# Shaping a nanobody against a muconolactone isomerase domain protein

The target is a muconolactone isomerase domain-containing protein from Bacteroidota, possibly one domain of a longer chain.

Target sequence: MKRIIVDIVSNLDAIPNLQDLLPLEFAASLALKEKGVLENLFTKEDRMGAVLIFQDLELEQAKDAVSKLPLFDYFEKVEYFEVSKHF

The binder is a nanobody of 122 residues, starting as: QVQLQESGGGLVQAGGSLRLSCAVSGSIFGIASLDWYRQAPGKQRELVASLMVFGYIKYADSVKGRFTITRDNAKNTVYLQMNSLKPEDTAVYYCHAAKVSPENIYKRYDYWGQGTQVTVSS

Structure prediction before any mutation:
């Protein structure tokens, strides 16, 4: 089964008005979950980003979805990995 | 849709400790923060502590270092550990939830518990 892993590097402590933006980011991620395309969202334990796992989505569609996240302008680096899920 | 029930309030001497609990039930999908507010007589309701999505926590300056908000996901319960209590902490404490919707990311829903009285005697 095809998945797209997105590795996001960001510094939460450097984001202005994070307390105003976090609810928006959460709601946007839930919208992707409701569409059935966002399988998992992980936040990194060092607070330096997140990992997203997309399903049923082509690479360019995943890039478009990530570009529309409320925090996108604060992402320092975004990497995409097309992978096969075995279990 | 979200039901919040506080417990653990009471009378305590200055310097003492209390742990407040807030049982969270109902439709918990989309909760963006779980919070404690308080309201003293003649004062406006104020934020005490906020536990937001993605691990962000905020405290009022007046309680920093004395109060700790935590969550037990298995019990769907939020706690406020209140140490080094002062008479100024006397208030009704409210559990609060802010919920978001994927259909309109700018719309927020607020849910409140009934409150629990904390009285700190000198």
């Amino acid at each position: 089964m095809k998945r797209i892993i997105v590795d996001i590097v960001s510094n939460l402590d450097a984001i202005p008005n994070l307390q105003d933006l976090l609810p928006l980011e959460f709601a946007a991620s839930l919208a992707l979950k409701e569409k059935g395309v966002l399988e998992n969202l992980f936040t990194k334990e060092d607070r330096m980003g997140a990992v997203l796992i997309f399903q049923d989505l082509e690479l360019e569609q995943a890039k478009d979805a990530v570009s529309k996240l409320p925090l996108f302008d604060y992402f320092e680096k975004v990497e995409y990995f097309e992978v096969s899920k075995h279990f | 849709q979200v039901q919040l029930q506080e417990s653990g309030g009471g009378l305590v001497q200055a310097g003492g400790s209390l742990r407040l609990s807030c049982a969270v039930s109902g439709s918990i999908f989309g909760i963006a923060s779980l919070d404690w507010y308080r309201q003293a007589p003649g004062k406006q309701r104020e934020l005490v502590a906020s536990l937001m999505v993605f691990g962000y926590i905020k405290y009022a300056d007046s309680v920093k270092g004395r109060f700790t908000i935590t969550r037990d996901n298995a019990k769907n319960t939020v706690y406020l550990q209140m140490n080094s209590l002062k008479p100024e902490d006397t208030a009704v404490y409210y559990c609060h939830a802010a919920k978001v919707s994927p259909e309109n990311i700018y719309k927020r829903y607020d849910y409140w518990g009934q409150g629990t009285q904390v009285t700190v005697s000198s």

Numbering is sequential along each chain, not by an antibody scheme. The site is largely helical and nonpolar, including target L18, L22, P23, F26, A27 and L30, along with acidic E34 and strand residues L41 and T43. All three of the nanobody's binding loops, CDR1, CDR2 and CDR3, reach it.

Every structure and outcome here is a computer prediction, not a laboratory measurement. Each round changes the parent, the best nanobody so far.

## Round 1

What does S101M, serine to methionine in CDR3, do?

Result: It comes out ahead in the prediction and is carried forward. Both side chains only graze target A27, so the contacts do not explain the gain.

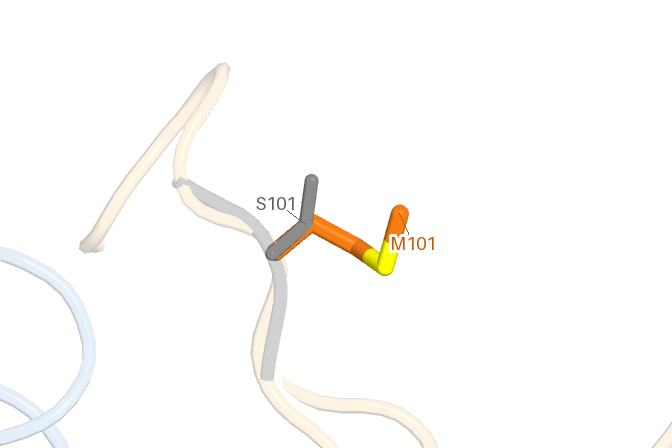
S101M, with no target residue near enough to draw; close-ups show the old side chain in gray, the new in orange and target residues in blue. Dashes in these pictures mark polar contacts in a single prediction; some don't hold up in repeat predictions, and the text doesn't count them.

## Round 2

How does P102V, proline to valine in CDR3, fare?

Result: It is predicted to destabilize the complex and is dropped. Valine lies against target L30, A31 and E34 just as proline does, and binder E103 is no longer near the like charge of target E34. Neither suggests a loss, so proline's ring may matter for holding the loop's shape.

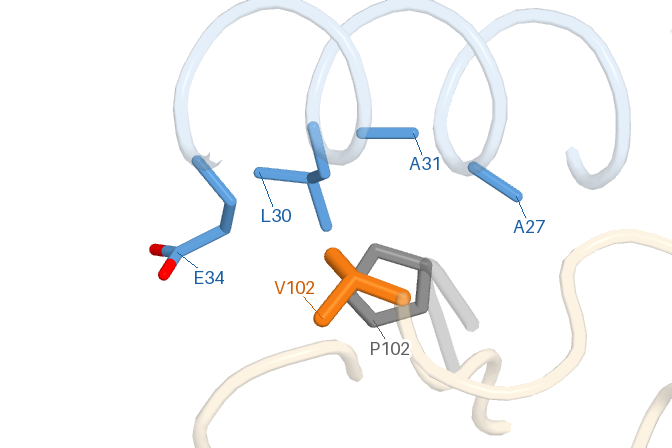
P102V with target A27, L30, A31 and E34.

## Round 3

What happens when F29Y adds a hydroxyl to a ring in CDR1?

Result: The change is predicted to stabilize the complex and joins the parent. Phenylalanine rests on target L30. Tyrosine keeps that contact and also reaches target E34, forming a hydrogen bond. Giving the carboxylate a donor without sacrificing nonpolar packing is the likely benefit.

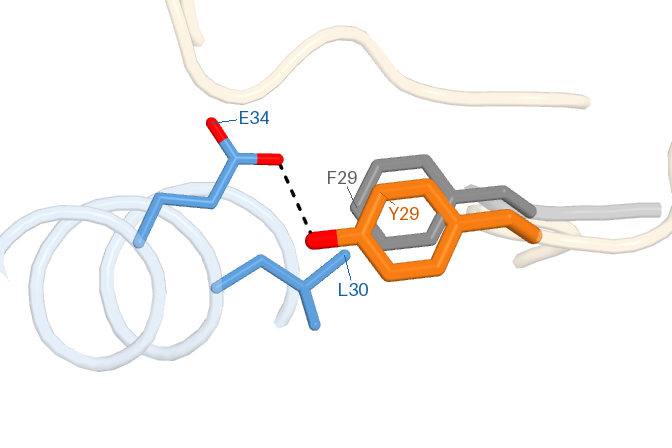
F29Y with target L30 and E34.

## Round 4

What follows from Y56R, tyrosine to arginine in CDR2?

Result: It comes out behind in the prediction, so tyrosine stays. The ring covers target L18 and L22. Arginine trades L18 for target L12 and forms a salt bridge with target D13, but brings its positive charge near target R47. Binder G55 loses its backbone hydrogen bond to R47, and binder F54 its contact with target E25. These costs seem to outweigh the salt bridge.

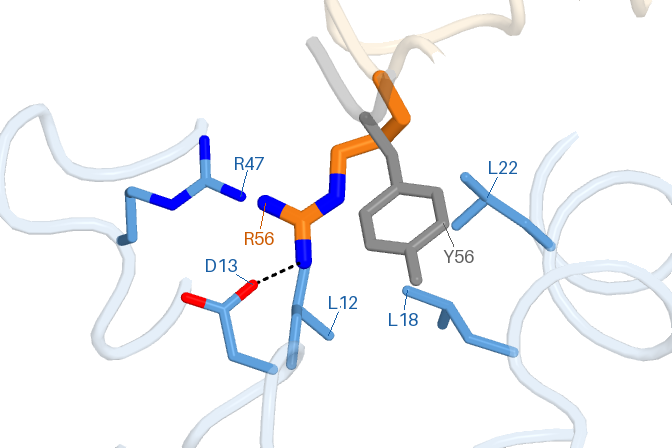
Y56R with target L12, D13, L18, L22 and R47.

## Round 5

How does leucine do in CDR3, as P102L?

Result: It falls far behind in the prediction and is discarded. Like proline, leucine meets target L30, A31 and E34. Binder E103 again ends up clear of E34, but binder Y106 loses its contact with target L24. A bulkier residue lacking proline's constraint may displace the loop.

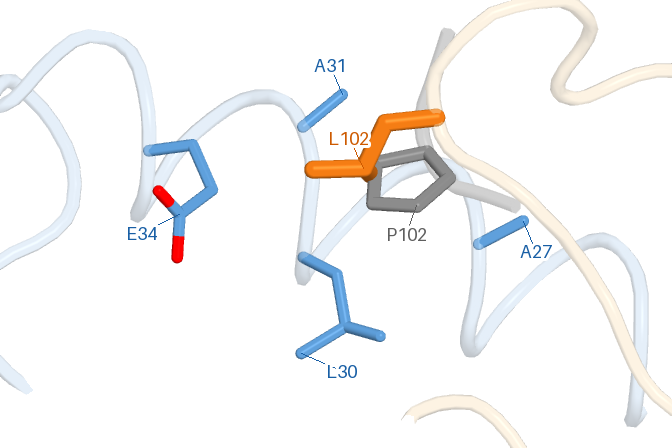
P102L with target A27, L30, A31 and E34.

## Round 6

What is the effect of A32P, alanine to proline in CDR1?

Result: It is predicted to destabilize the complex, and alanine stays. Proline keeps alanine's contact with target P23 and adds target F26, while binder F54 loses touch with target E25. The extra bulk or stiffer backbone may shift how the neighboring loop sits.

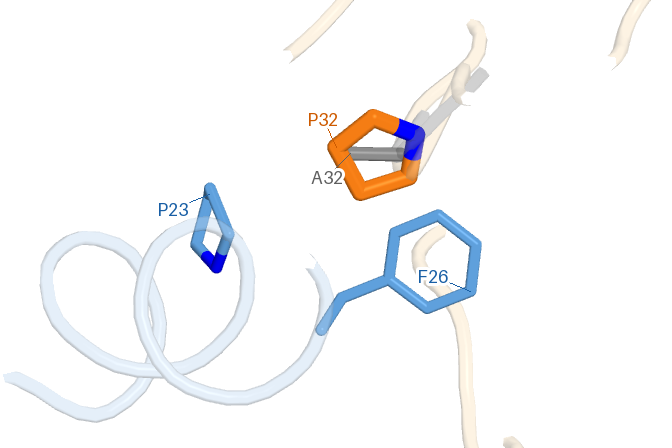
A32P with target P23 and F26.

## Round 7

What about G55P, glycine to proline in CDR2?

Result: It comes out about level in the prediction, and the parent keeps glycine. Either residue makes a backbone hydrogen bond to target R47. That bond needs no particular side chain, which may be why proline is tolerated.

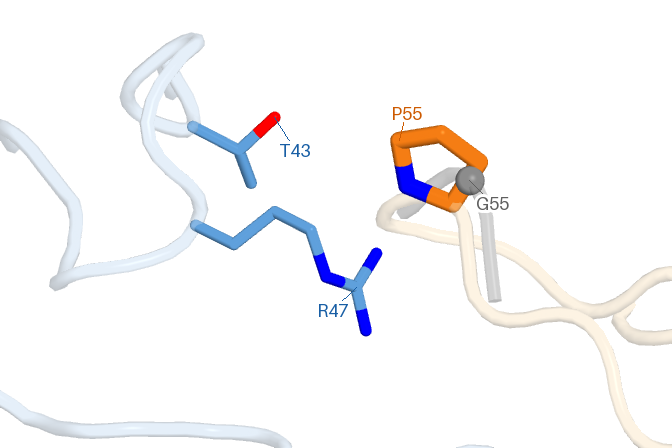
G55P with target T43 and R47.

## Round 8

What do A32L in CDR1 and I105M in CDR3 do together?

Result: The pair is predicted to destabilize the complex greatly, and neither is kept. Leucine adds target F26 to alanine's contact with target P23. Methionine retains target A27 but gives up isoleucine's contact with target L24. Binder V100 also comes away from P23 and A27. Crowding near P23 is plausible, though the two changes cannot be judged separately.

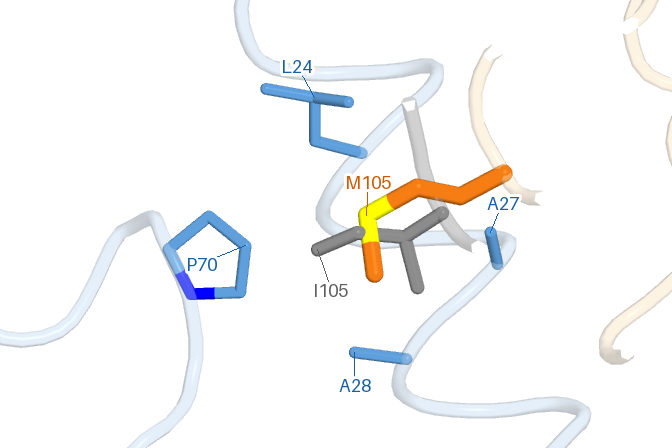
I105M with target L24, A27, A28 and P70.

## Round 9

How do G30A in CDR1 and M101N in CDR3 fare as a pair?

Result: They come out ahead in the prediction, and both enter the parent. Before and after, binder position 30 only brushes target F26 and L30, and position 101 only brushes target A27. The contacts offer no explanation. Loop shape may be involved, but neither change can be credited alone.

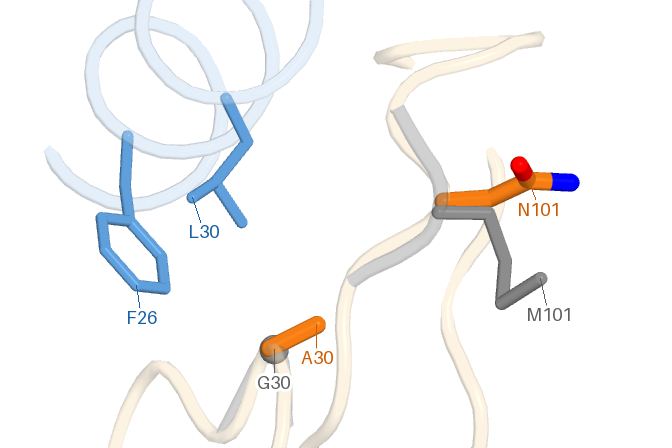
G30A and M101N with target F26 and L30.

## Round 10

What happens with V100W, valine to tryptophan in CDR3?

Result: The prediction puts it far behind, so valine remains. Valine nestles against target P23, F26 and A27, whereas tryptophan meets target P23 and L24. In the binder's CDR2, V53 replaces M52 against target L22, and G55 loses its hydrogen bond to target R47. The large ring probably cannot fit valine's space and shifts the wider interface.

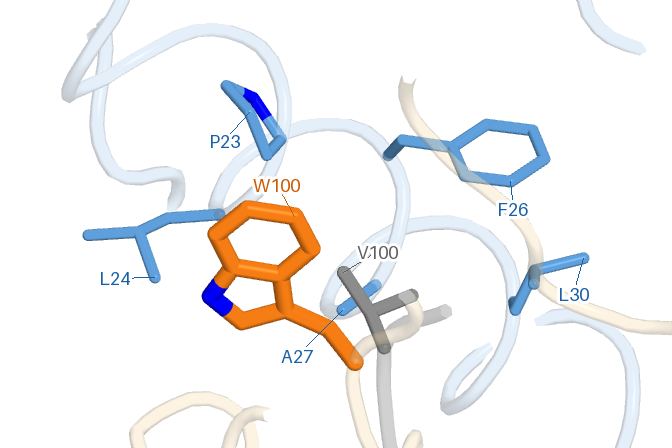
V100W with target P23, L24, F26, A27 and L30.

## Round 11

What comes of R108Q, which removes a positive charge from CDR3?

Result: Predicted stability is about unchanged, and arginine stays. Arginine leans on target P23, while glutamine hardly reaches it, suggesting that this contact contributes little.

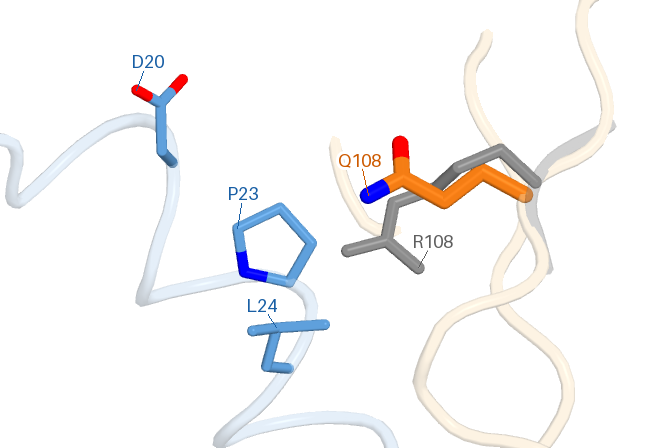
R108Q with target D20, P23 and L24.

## Round 12

How does Y29L, tyrosine to leucine in CDR1, turn out?

Result: It is predicted to destabilize the complex and is set aside. Tyrosine lies on target L30 and hydrogen bonds to target E34. Leucine only skims target F26 and L30, and its side chain has no donor. Both reach and the hydroxyl appear to count.

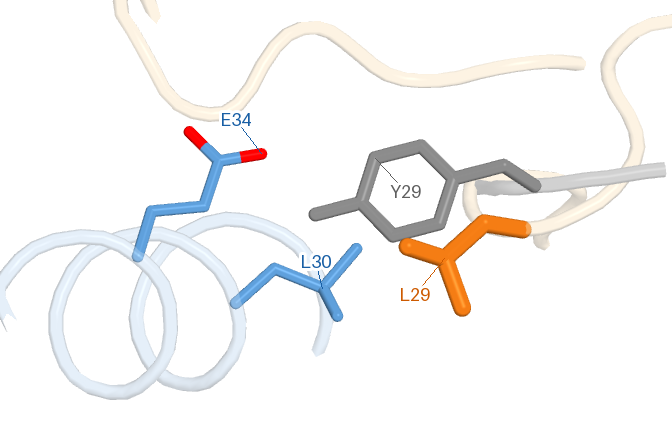
Y29L with target L30 and E34.

## Round 13

What do Y29R in CDR1 and N101Q in CDR3 bring?

Result: Together they come out behind in the prediction, and the parent stands. Arginine replaces tyrosine's hydrogen bond to target E34 with a salt bridge, but loses the packing against target L30. Glutamine, like asparagine, scarcely meets target A27. Charge pairing may not make up for the ring, although N101Q could share the blame.

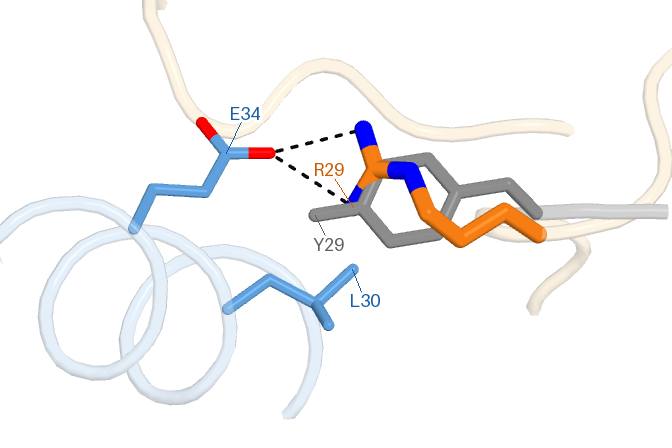
Y29R with target L30 and E34.

## Round 14

What does R108T, arginine to threonine in CDR3, do?

Result: It roughly ties with the parent in the prediction and is not adopted. Threonine gives up arginine's contact with target P23 and finds no lasting replacement. As with glutamine, that contact seems dispensable.

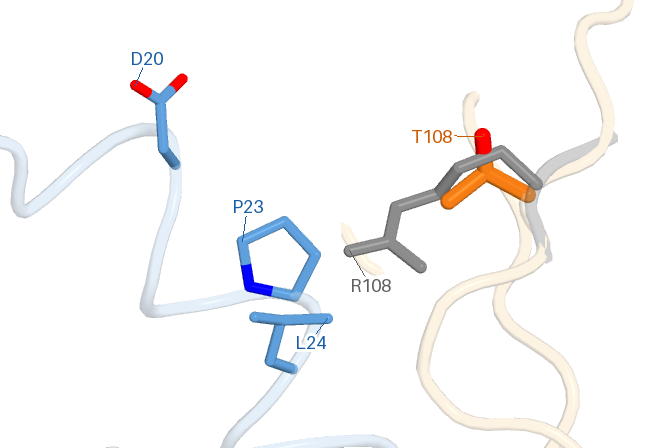
R108T with target D20, P23 and L24.

## Round 15

What is the effect of A30H, alanine to histidine in CDR1?

Result: The change is predicted to destabilize the complex, so alanine is retained. Where alanine only grazes the target, histidine settles on target L30 and hydrogen bonds to target E34. Binder Y29 loses those very interactions, and binder M52 loses target P23. Histidine seems to displace a neighbor that does the job better.

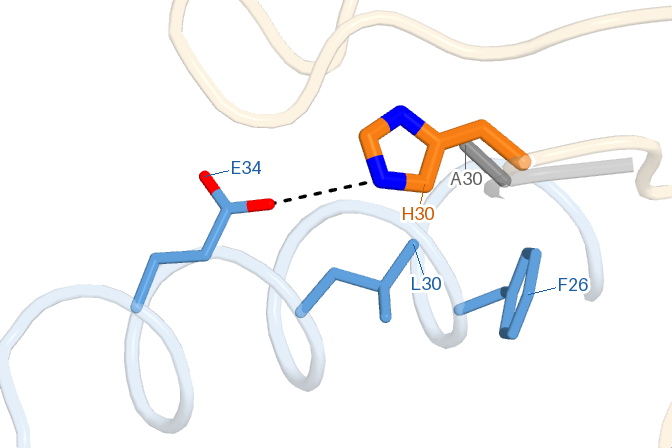
A30H with target F26, L30 and E34.

## Round 16

How does A32M in CDR1 combine with Y56L in CDR2?

Result: This design comes out behind in the prediction and is dropped. Methionine touches target P23 as alanine does, and leucine keeps tyrosine's contacts with target L18, Q19 and L22. The losses lie elsewhere: binder M52 leaves L22, and binder G55 no longer bonds to target R47. Either change might be nudging CDR2 out of place.

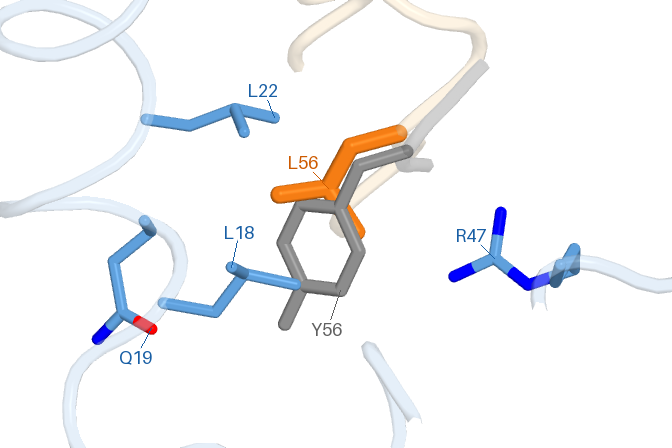
Y56L with target L18, Q19, L22 and R47.

## Round 17

What happens when G55M and Y56R are made side by side in CDR2?

Result: They are predicted to destabilize the complex, and neither is kept. Position 55 loses its backbone hydrogen bond to target R47. Arginine leaves target L18 and Q19, keeps L22 and gains L12, again pairing with target D13 while sitting near the like charge of R47. Binder V53 gains target L22, but binder M52 loses target P23. The resemblance to round 4 suggests that arginine contributes, while methionine's share is unknown.

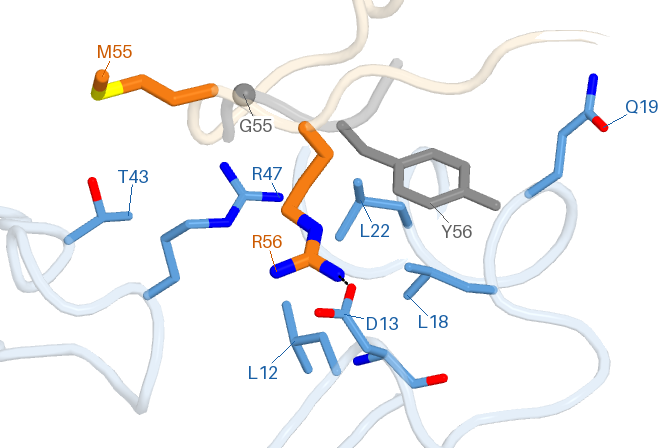
G55M and Y56R with target residues including L12, D13, L18, L22 and R47.

## Which design leads overall?

The best design is the one from round 9: QVQLQESGGGLVQAGGSLRLSCAVSGSIYAIASLDWYRQAPGKQRELVASLMVFGYIKYADSVKGRFTITRDNAKNTVYLQMNSLKPEDTAVYYCHAAKVNPENIYKRYDYWGQGTQVTVSS

It carries F29Y, G30A and S101N, the last reached by way of methionine. It comes out far ahead of the start in the prediction, and its interface is modelled with confidence, though whether it really binds is unknown.

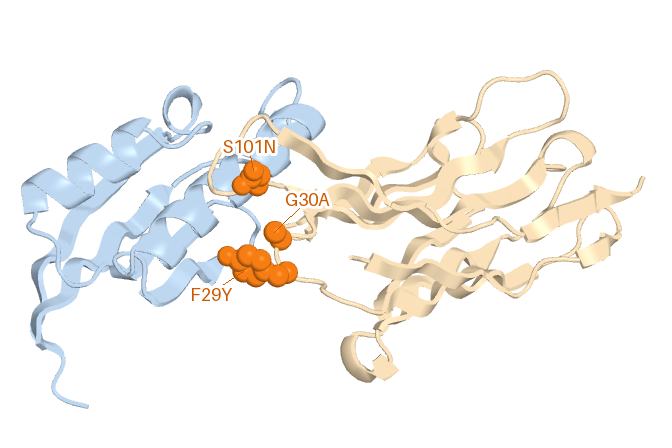
The final complex, with the target in pale blue, the binder in pale orange and side chains that differ from the start as orange spheres.

## What does this target want from a binder?

The predictions favor a close nonpolar fit along the helical surface. In the binder's CDR2, M52, V53, F54 and Y56 cover the patch around target L18, L22 and F26, with F54 extending to target L41 and T43. In CDR3, V100, P102, I105 and Y106 cover the stretch from target P23 to E34. Binder positions 52 to 54 and 106 are never varied, so their roles rest on modelled contacts alone.

At binder position 29 the predictions favor tyrosine, which both lies on target L30 and hydrogen bonds to target E34. They also favor small alanine at 32, tyrosine at 56, compact valine at 100 and proline at 102. Glycine or proline at 55 preserves the backbone bond to target R47. Alanine at 30 with asparagine at 101 is favored for reasons the contacts do not reveal, and position 108 accepts arginine, glutamine or threonine.

The predictions argue against extra bulk at binder positions 32 and 100, a positive charge near target R47, and a residue at 30 that competes with binder Y29. A new contact or salt bridge is best judged together with what the neighboring residues lose.